We start with a nanobody of 124 residues, modelled with all three CDR loops against a patch of strands on its target, a minor tail protein.

Here is the target: MAEGWTKDPGAKLDYHFDWIRWLEAGESITTSTFEVTAGLTVENTENVATNTTVWLSGGQRGQAYTITNRVVTSAGRIDERSAILRVRDR

And here is the starting binder: QVQLQESGGGLVQAGGSLRLSCATSTHLYNLAAVAWFRQAPGKEREFVAVLRLLLDKSDYANSVKNRFTISRDNAKNTVYLQMNSLKPEDTAVYYCAAAQLVVDADNPKSYNNWGQGTQVTVSS

Folding the sequences together gives this model.
């Protein structure tokens, strides 16, 4: 099930995928890739410890956008997660 | 930094076929998209096709739809562009591009890694 996120149209916010329960002891994220539905602006991305982060702005009020994150680990494991961002009125 | 190397360009008669290759210096799992763009002299760089790796989808410019096919070989870290039914207007330098983050896959500004290009010339 995709994670649910929200933002106001004018907000610029950071959103996180938390990989800690999926990672094994001593395992770290080595690469992180993103795809984001057109209409949002990606301001920045980062990986810190067991989290991957995307900073998002823009979007049209009342629209939903999908953010997909794929990670590759120090053990060569690969997985993907998605979140749905809804840009709300007000 | 991801390095990209195109190959497979050349001179071909109209109606002919070519297959371009884009070898990447990294596993394709480390990329969100690999795309082909082309540029004829005096013109802007134009979107041709993209393999959206996280979505496992391909998209094409209308001018090449049904004639070109983008595909991949993960074991070789290589993306291909099969070009069939070539026309003189397909003459251009073809560039491979890759990105670790994709928002607008047919915009060249979405890509932060580019190859050197390979010339395709289609004679009438």

Everything I say about structures and binding comes from computer prediction, with nothing measured. Residues are numbered sequentially along each chain, not by an antibody scheme.

In CDR3, the backbones of Q100 and V102 hydrogen-bond to the target's backbone at F34 and V36, much as neighbouring strands pair. CDR2 lays L54 across the strands and offers R52 to the target's E35, while CDR1 rests on the target's T31 and I78. Each candidate mutates the best binder so far, which I call the working design.

Our first candidate is V102→I/V103→Y, in CDR3. V102 leans on the target's E35, and V103 on its V42. Basically, the pair pushes predicted binding sharply downward. No reliable pose emerges. Both side chains grow, so crowding is possible, but we cannot blame either alone.

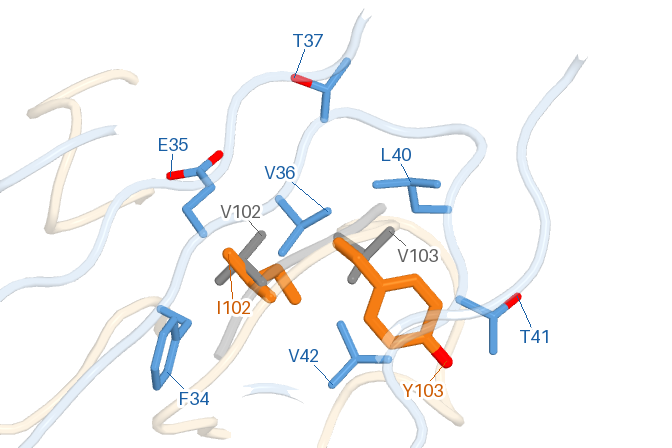
V102→I/V103→Y, with old side chains gray, new ones orange, and target residues, including E35, V36 and V42, blue. These views use one predicted model apiece and draw its polar contacts as dashes; some don't hold up in repeat predictions, and the text doesn't count them.

Y29→F/L54→M/V102→F involves every loop. Y29 touches the target's I78, V102 its E35, and L54 its T33, F34, E35, T68 and R70. In the prediction, this combination appears highly detrimental to binding. The binder cannot be placed with confidence, leaving no new contacts to explain why.

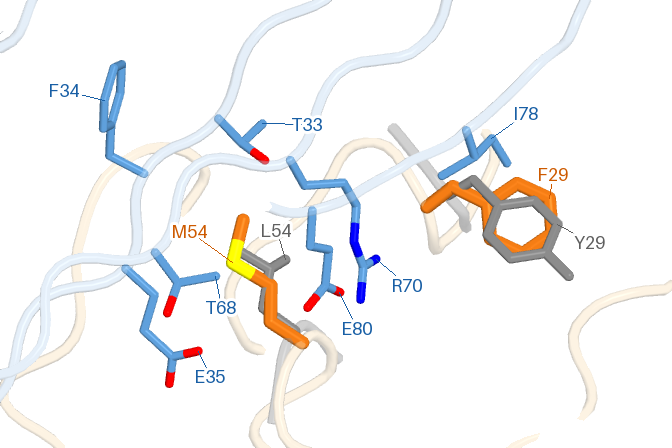
Y29→F/L54→M beside target T33, F34, E35, T68, R70 and I78.

Next comes N30→V/Q100→Y. N30 hydrogen-bonds to the target's T31, and Q100 lies against its T33. Once these mutations are introduced, the modelled interaction weakens greatly, and the pose becomes uncertain. Perhaps amides suit these threonines better than a nonpolar branch or a bulky ring does.

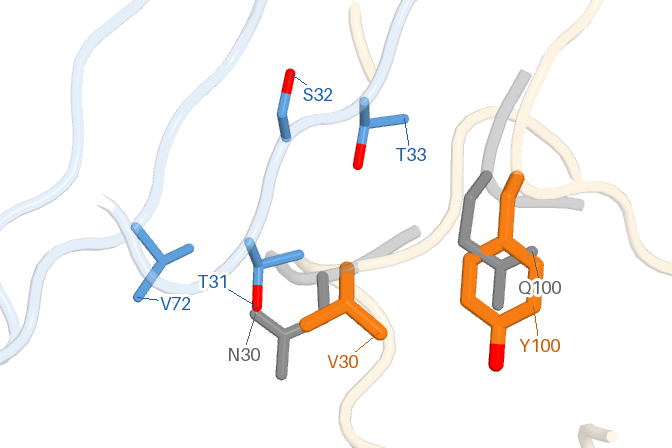
N30→V/Q100→Y near target T31, S32 and T33.

Now take Y29→F alone, removing the hydroxyl from the ring that meets the target's I78. The binder bearing it is predicted to stick about as well as the working design. F29 still meets I78, and its backbone hydrogen-bonds to the target's R70. The hydroxyl seems dispensable, but with nothing gained, Y29 stays.

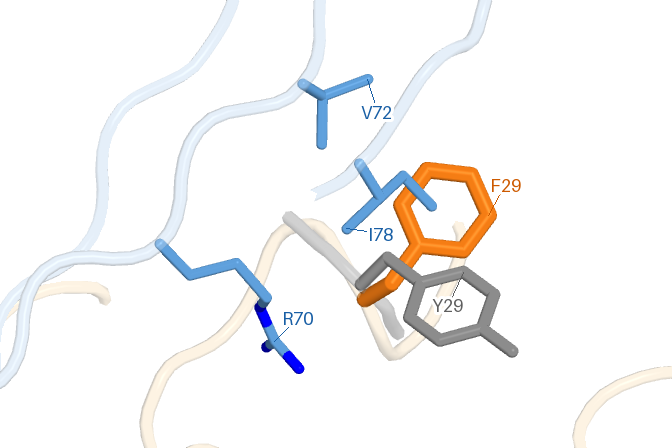
Y29→F with target R70, V72 and I78.

Consider R52→K/Q100→V/V102→N. R52 forms the salt bridge to the target's E35, and the other two supply the backbone pairing. With these mutations, the binder is expected to bind much less tightly. It finds no convincing position. Lysine keeps the charge but may miss arginine's geometry, or the CDR3 changes may upset the pairing.

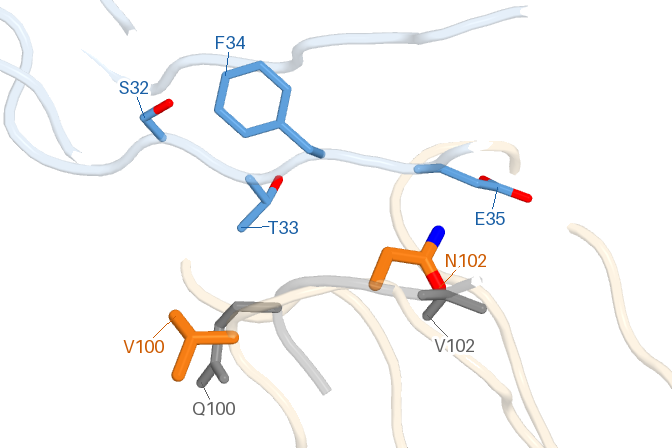
Q100→V/V102→N alongside target S32, T33, F34 and E35.

Y29→F/Q100→L changes the residues resting on the target's I78 and T33. Relative to the working design, it makes a far poorer predicted binder, with no dependable pose. Since Y29→F alone is neutral, suspicion falls on Q100→L. Glutamine's polar tip may help support the loop.

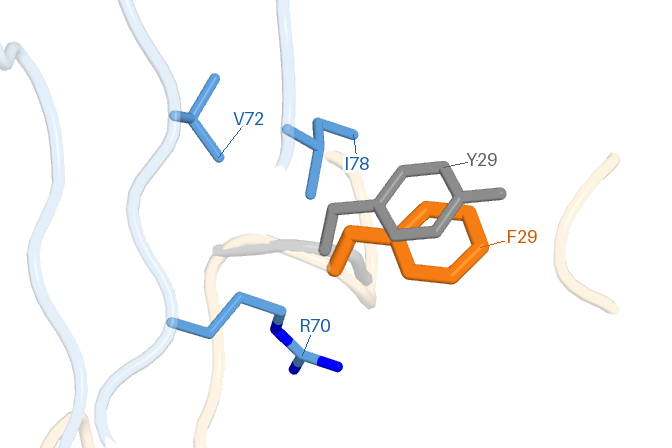
Y29→F against target R70, V72 and I78.

That brings us to L54→I/L55→K/V102→I. L54 spans the target's strands from T33 to R70, and all three residues touch its E35. Basically, this set pushes predicted binding upward, and it becomes the working design.

I54 keeps its neighbours except E35, while K55 lies against the target's T68 and hydrogen-bonds to it. I102 preserves valine's backbone pairing and E35 contact. Elsewhere, V103 gains the target's V36, and Q100 loses its T33. Isoleucine's preference for extended backbone may help, as may a positive charge near a glutamate, but the credit belongs to the set.

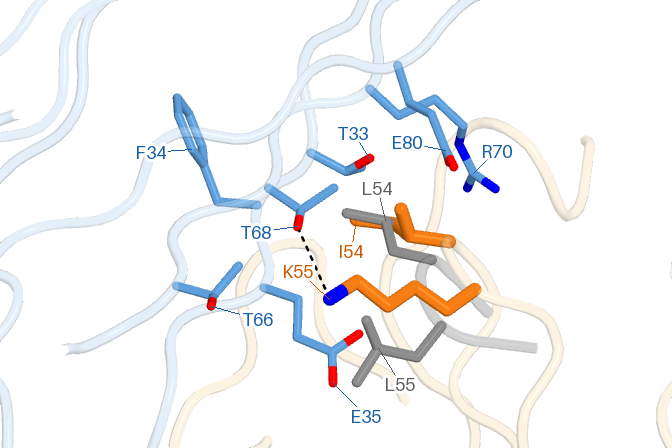
L54→I/L55→K among target T33, F34, E35, T68 and R70.

On this background we have L31→H/I102→Q. The backbone of L31 bonds to the target's R70, and that of I102 to its F34 and V36. These mutations appear very harmful to computed binding, and no trustworthy pose remains. Both replace hydrocarbon with polar groups, which might loosen the packing that positions the loops.

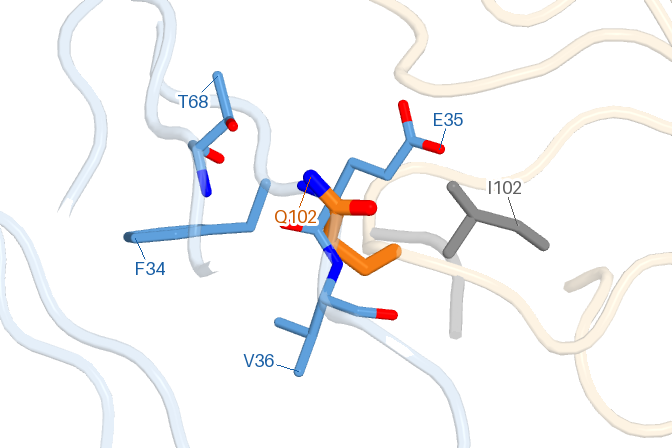
I102→Q, laid onto the earlier design's pose, near target F34, E35 and V36.

What about L101→A? This CDR3 leucine sits against the target's F34 and V42. Once alanine is introduced, the predicted interaction strengthens, so we carry it forward. A101 only grazes the target's F34, V42 and T45, so contacts alone don't explain the gain. Possibly a smaller side chain lets the paired backbone settle more comfortably.

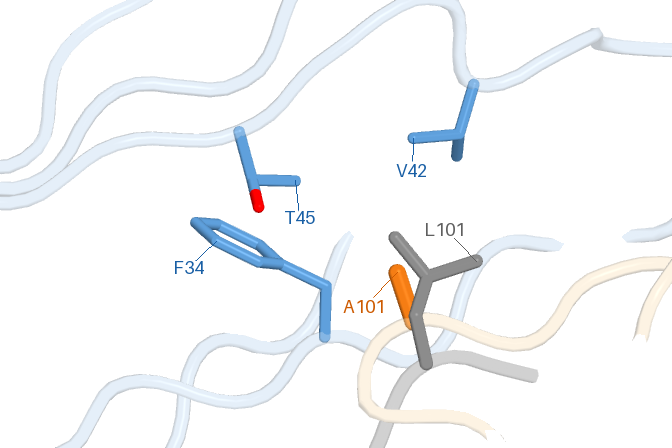
L101→A facing target F34, V42 and T45.

We turn to R52→D/I54→L/V103→Y. R52 bridges to the target's E35, I54 now covers its T33, F34, E35 and R70, and V103 meets its V36, A38 and V42. The binder bearing these mutations is predicted to stick far worse than the working design. Its placement is unresolved. Charge repulsion is a plausible cause, since aspartate would face a glutamate, though that change is not isolated.

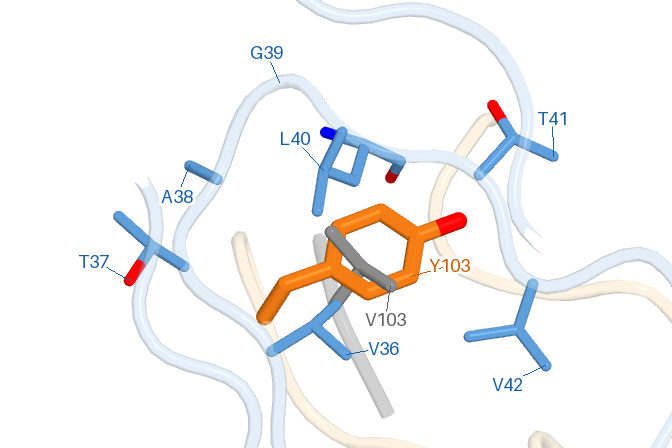
V103→Y beside the target stretch from V36 to V42.

In Y29→F/N30→L/A101→S, Y29 starts out touching the target's I78 and bonding to its R70, N30 bonds to its T31, and A101 brushes its F34. With this trio, the binder is expected to bind far less tightly, and no clear pose results. Leucine cannot make asparagine's side-chain hydrogen bonds, and serine may suit its nonpolar surroundings poorly.

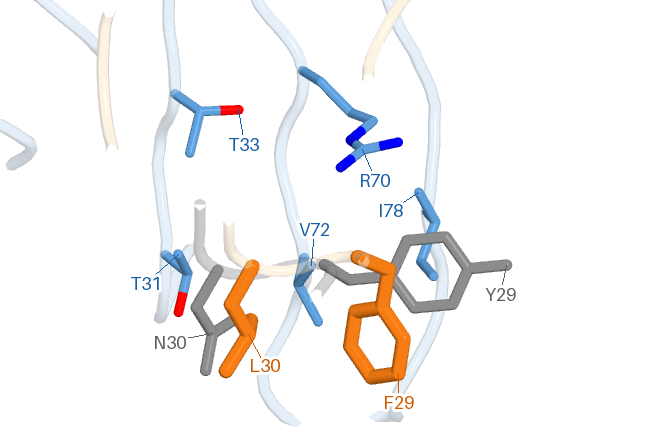
Y29→F/N30→L near target T31, R70 and I78.

Now for I54→M/V103→P. I54 lies across the target's strands around F34, and V103 against its V36, A38 and V42. Relative to the working design, the pair makes a much poorer binder in the model, with no credible placement. Methionine is more flexible than isoleucine, and proline constrains the backbone beside the paired segment; either could be responsible.

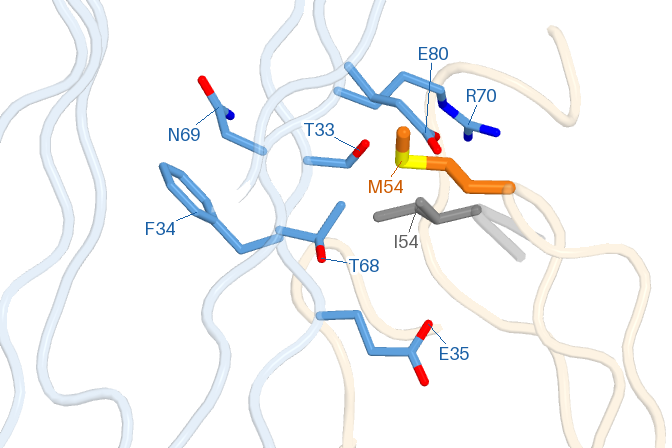
I54→M, overlaid on the earlier design's pose, with target T33, F34, E35 and R70.

L31→Y/I54→Q alters two neighbours of the target's R70, which L31 reaches through its backbone and I54 through packing. Basically, these mutations drive computed binding steeply downward. The pose is too uncertain to read, but glutamine may be too polar for a packing role, or tyrosine too large for its place in CDR1.

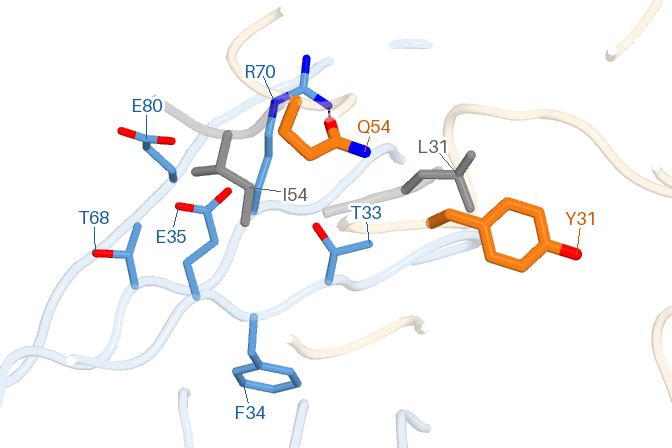
L31→Y/I54→Q around target T33, F34, E35 and R70.

Next is L31→Q/K55→L/I102→W. L31 bonds to the target's R70, K55 now only skims its E35 and T68, and I102 pairs with its F34 and V36. The combination appears strongly detrimental to predicted binding. Here we do get a pose: the backbone bonds survive, L55 and W102 touch the target's E35, Y29 adds packing against its R70, and I54 against its T68. These contacts don't account for the loss, so more touching need not mean a better design.

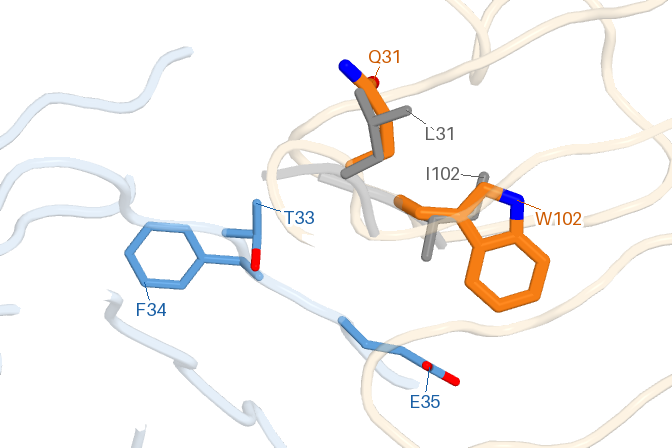
L31→Q/I102→W by target T33, F34 and E35.

Take A32→V/I102→P. The binder's A32 lightly contacts the target's T33 and F34, while I102 pairs with that same strand. Once both mutations are in, the modelled interaction weakens severely, without a settled pose. Proline lacks a backbone NH, so it probably breaks the pairing, and valine may add crowding.

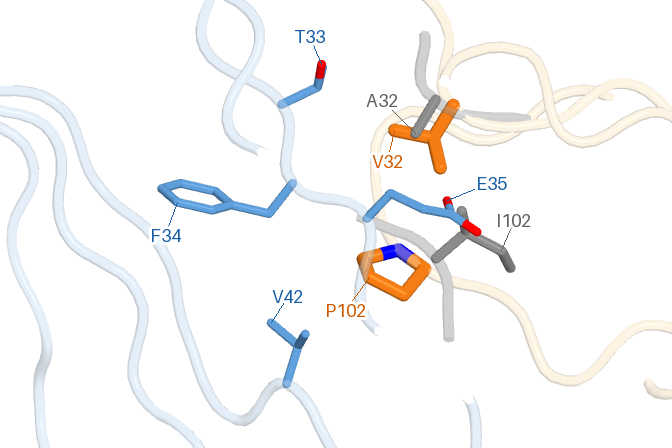
A32→V/I102→P near target T33, F34, E35 and V42.

Now consider Y29→V/V103→Y. Y29 rests on the target's I78 and bonds to its R70, and V103 meets its V36, A38 and V42. The binder bearing this pair is predicted to stick better than the working design, and takes its place.

V29 keeps the backbone bond and contacts the target's V72 instead of I78. Y103 lies along the target's L40, T41 and V42, and A101 settles onto its F34. The broad ring may suit the place where the target's loop joins a strand. Yet V103→Y also features in two heavy losses, so its value may depend on its companions, and neither mutation earns sole credit.

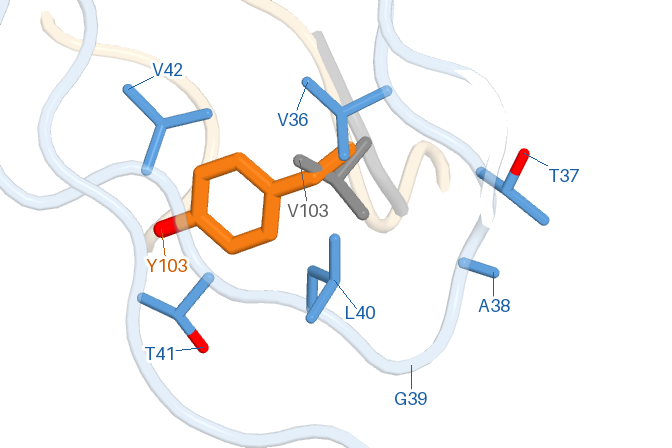
V103→Y with target V36, A38, L40, T41 and V42.

That gives us the best design overall: QVQLQESGGGLVQAGGSLRLSCATSTHLVNLAAVAWFRQAPGKEREFVAVLRLIKDKSDYANSVKNRFTISRDNAKNTVYLQMNSLKPEDTAVYYCAAAQAIYDADNPKSYNNWGQGTQVTVSS

It carries Y29→V/L54→I/L55→K/L101→A/V102→I/V103→Y and is predicted to bind far better than the starting design, with moderate confidence in the modelled interface.

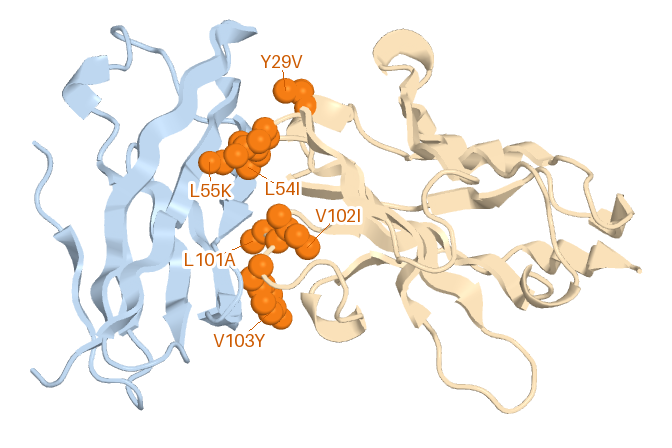
The final complex, with the target pale blue, the binder pale orange, and side chains that differ from the start as orange spheres.

So what does this target want? The predictions favor a CDR3 whose backbone pairs with the target's F34 and V36, with glutamine at binder position 100, a small alanine at 101 and isoleucine at 102. Tyrosine fits at 103 in the company of valine at 29, and the binder's D104 hydrogen-bonds to the backbone of the target's G39. In CDR2, they favor arginine at 52 for the target's E35, and a branched hydrophobic residue at 54, with lysine beside it. The binder's N30 serves the target's T31, while binder backbones at 29, 31 and 53 hold its R70.

The warnings are tentative, since they come from combined mutations. The predictions argue against proline at binder positions 102 or 103, polar or very bulky residues at 31 and 102, an acid at 52, flexible or polar replacements at 54, and giving up the amides at 30 and 100.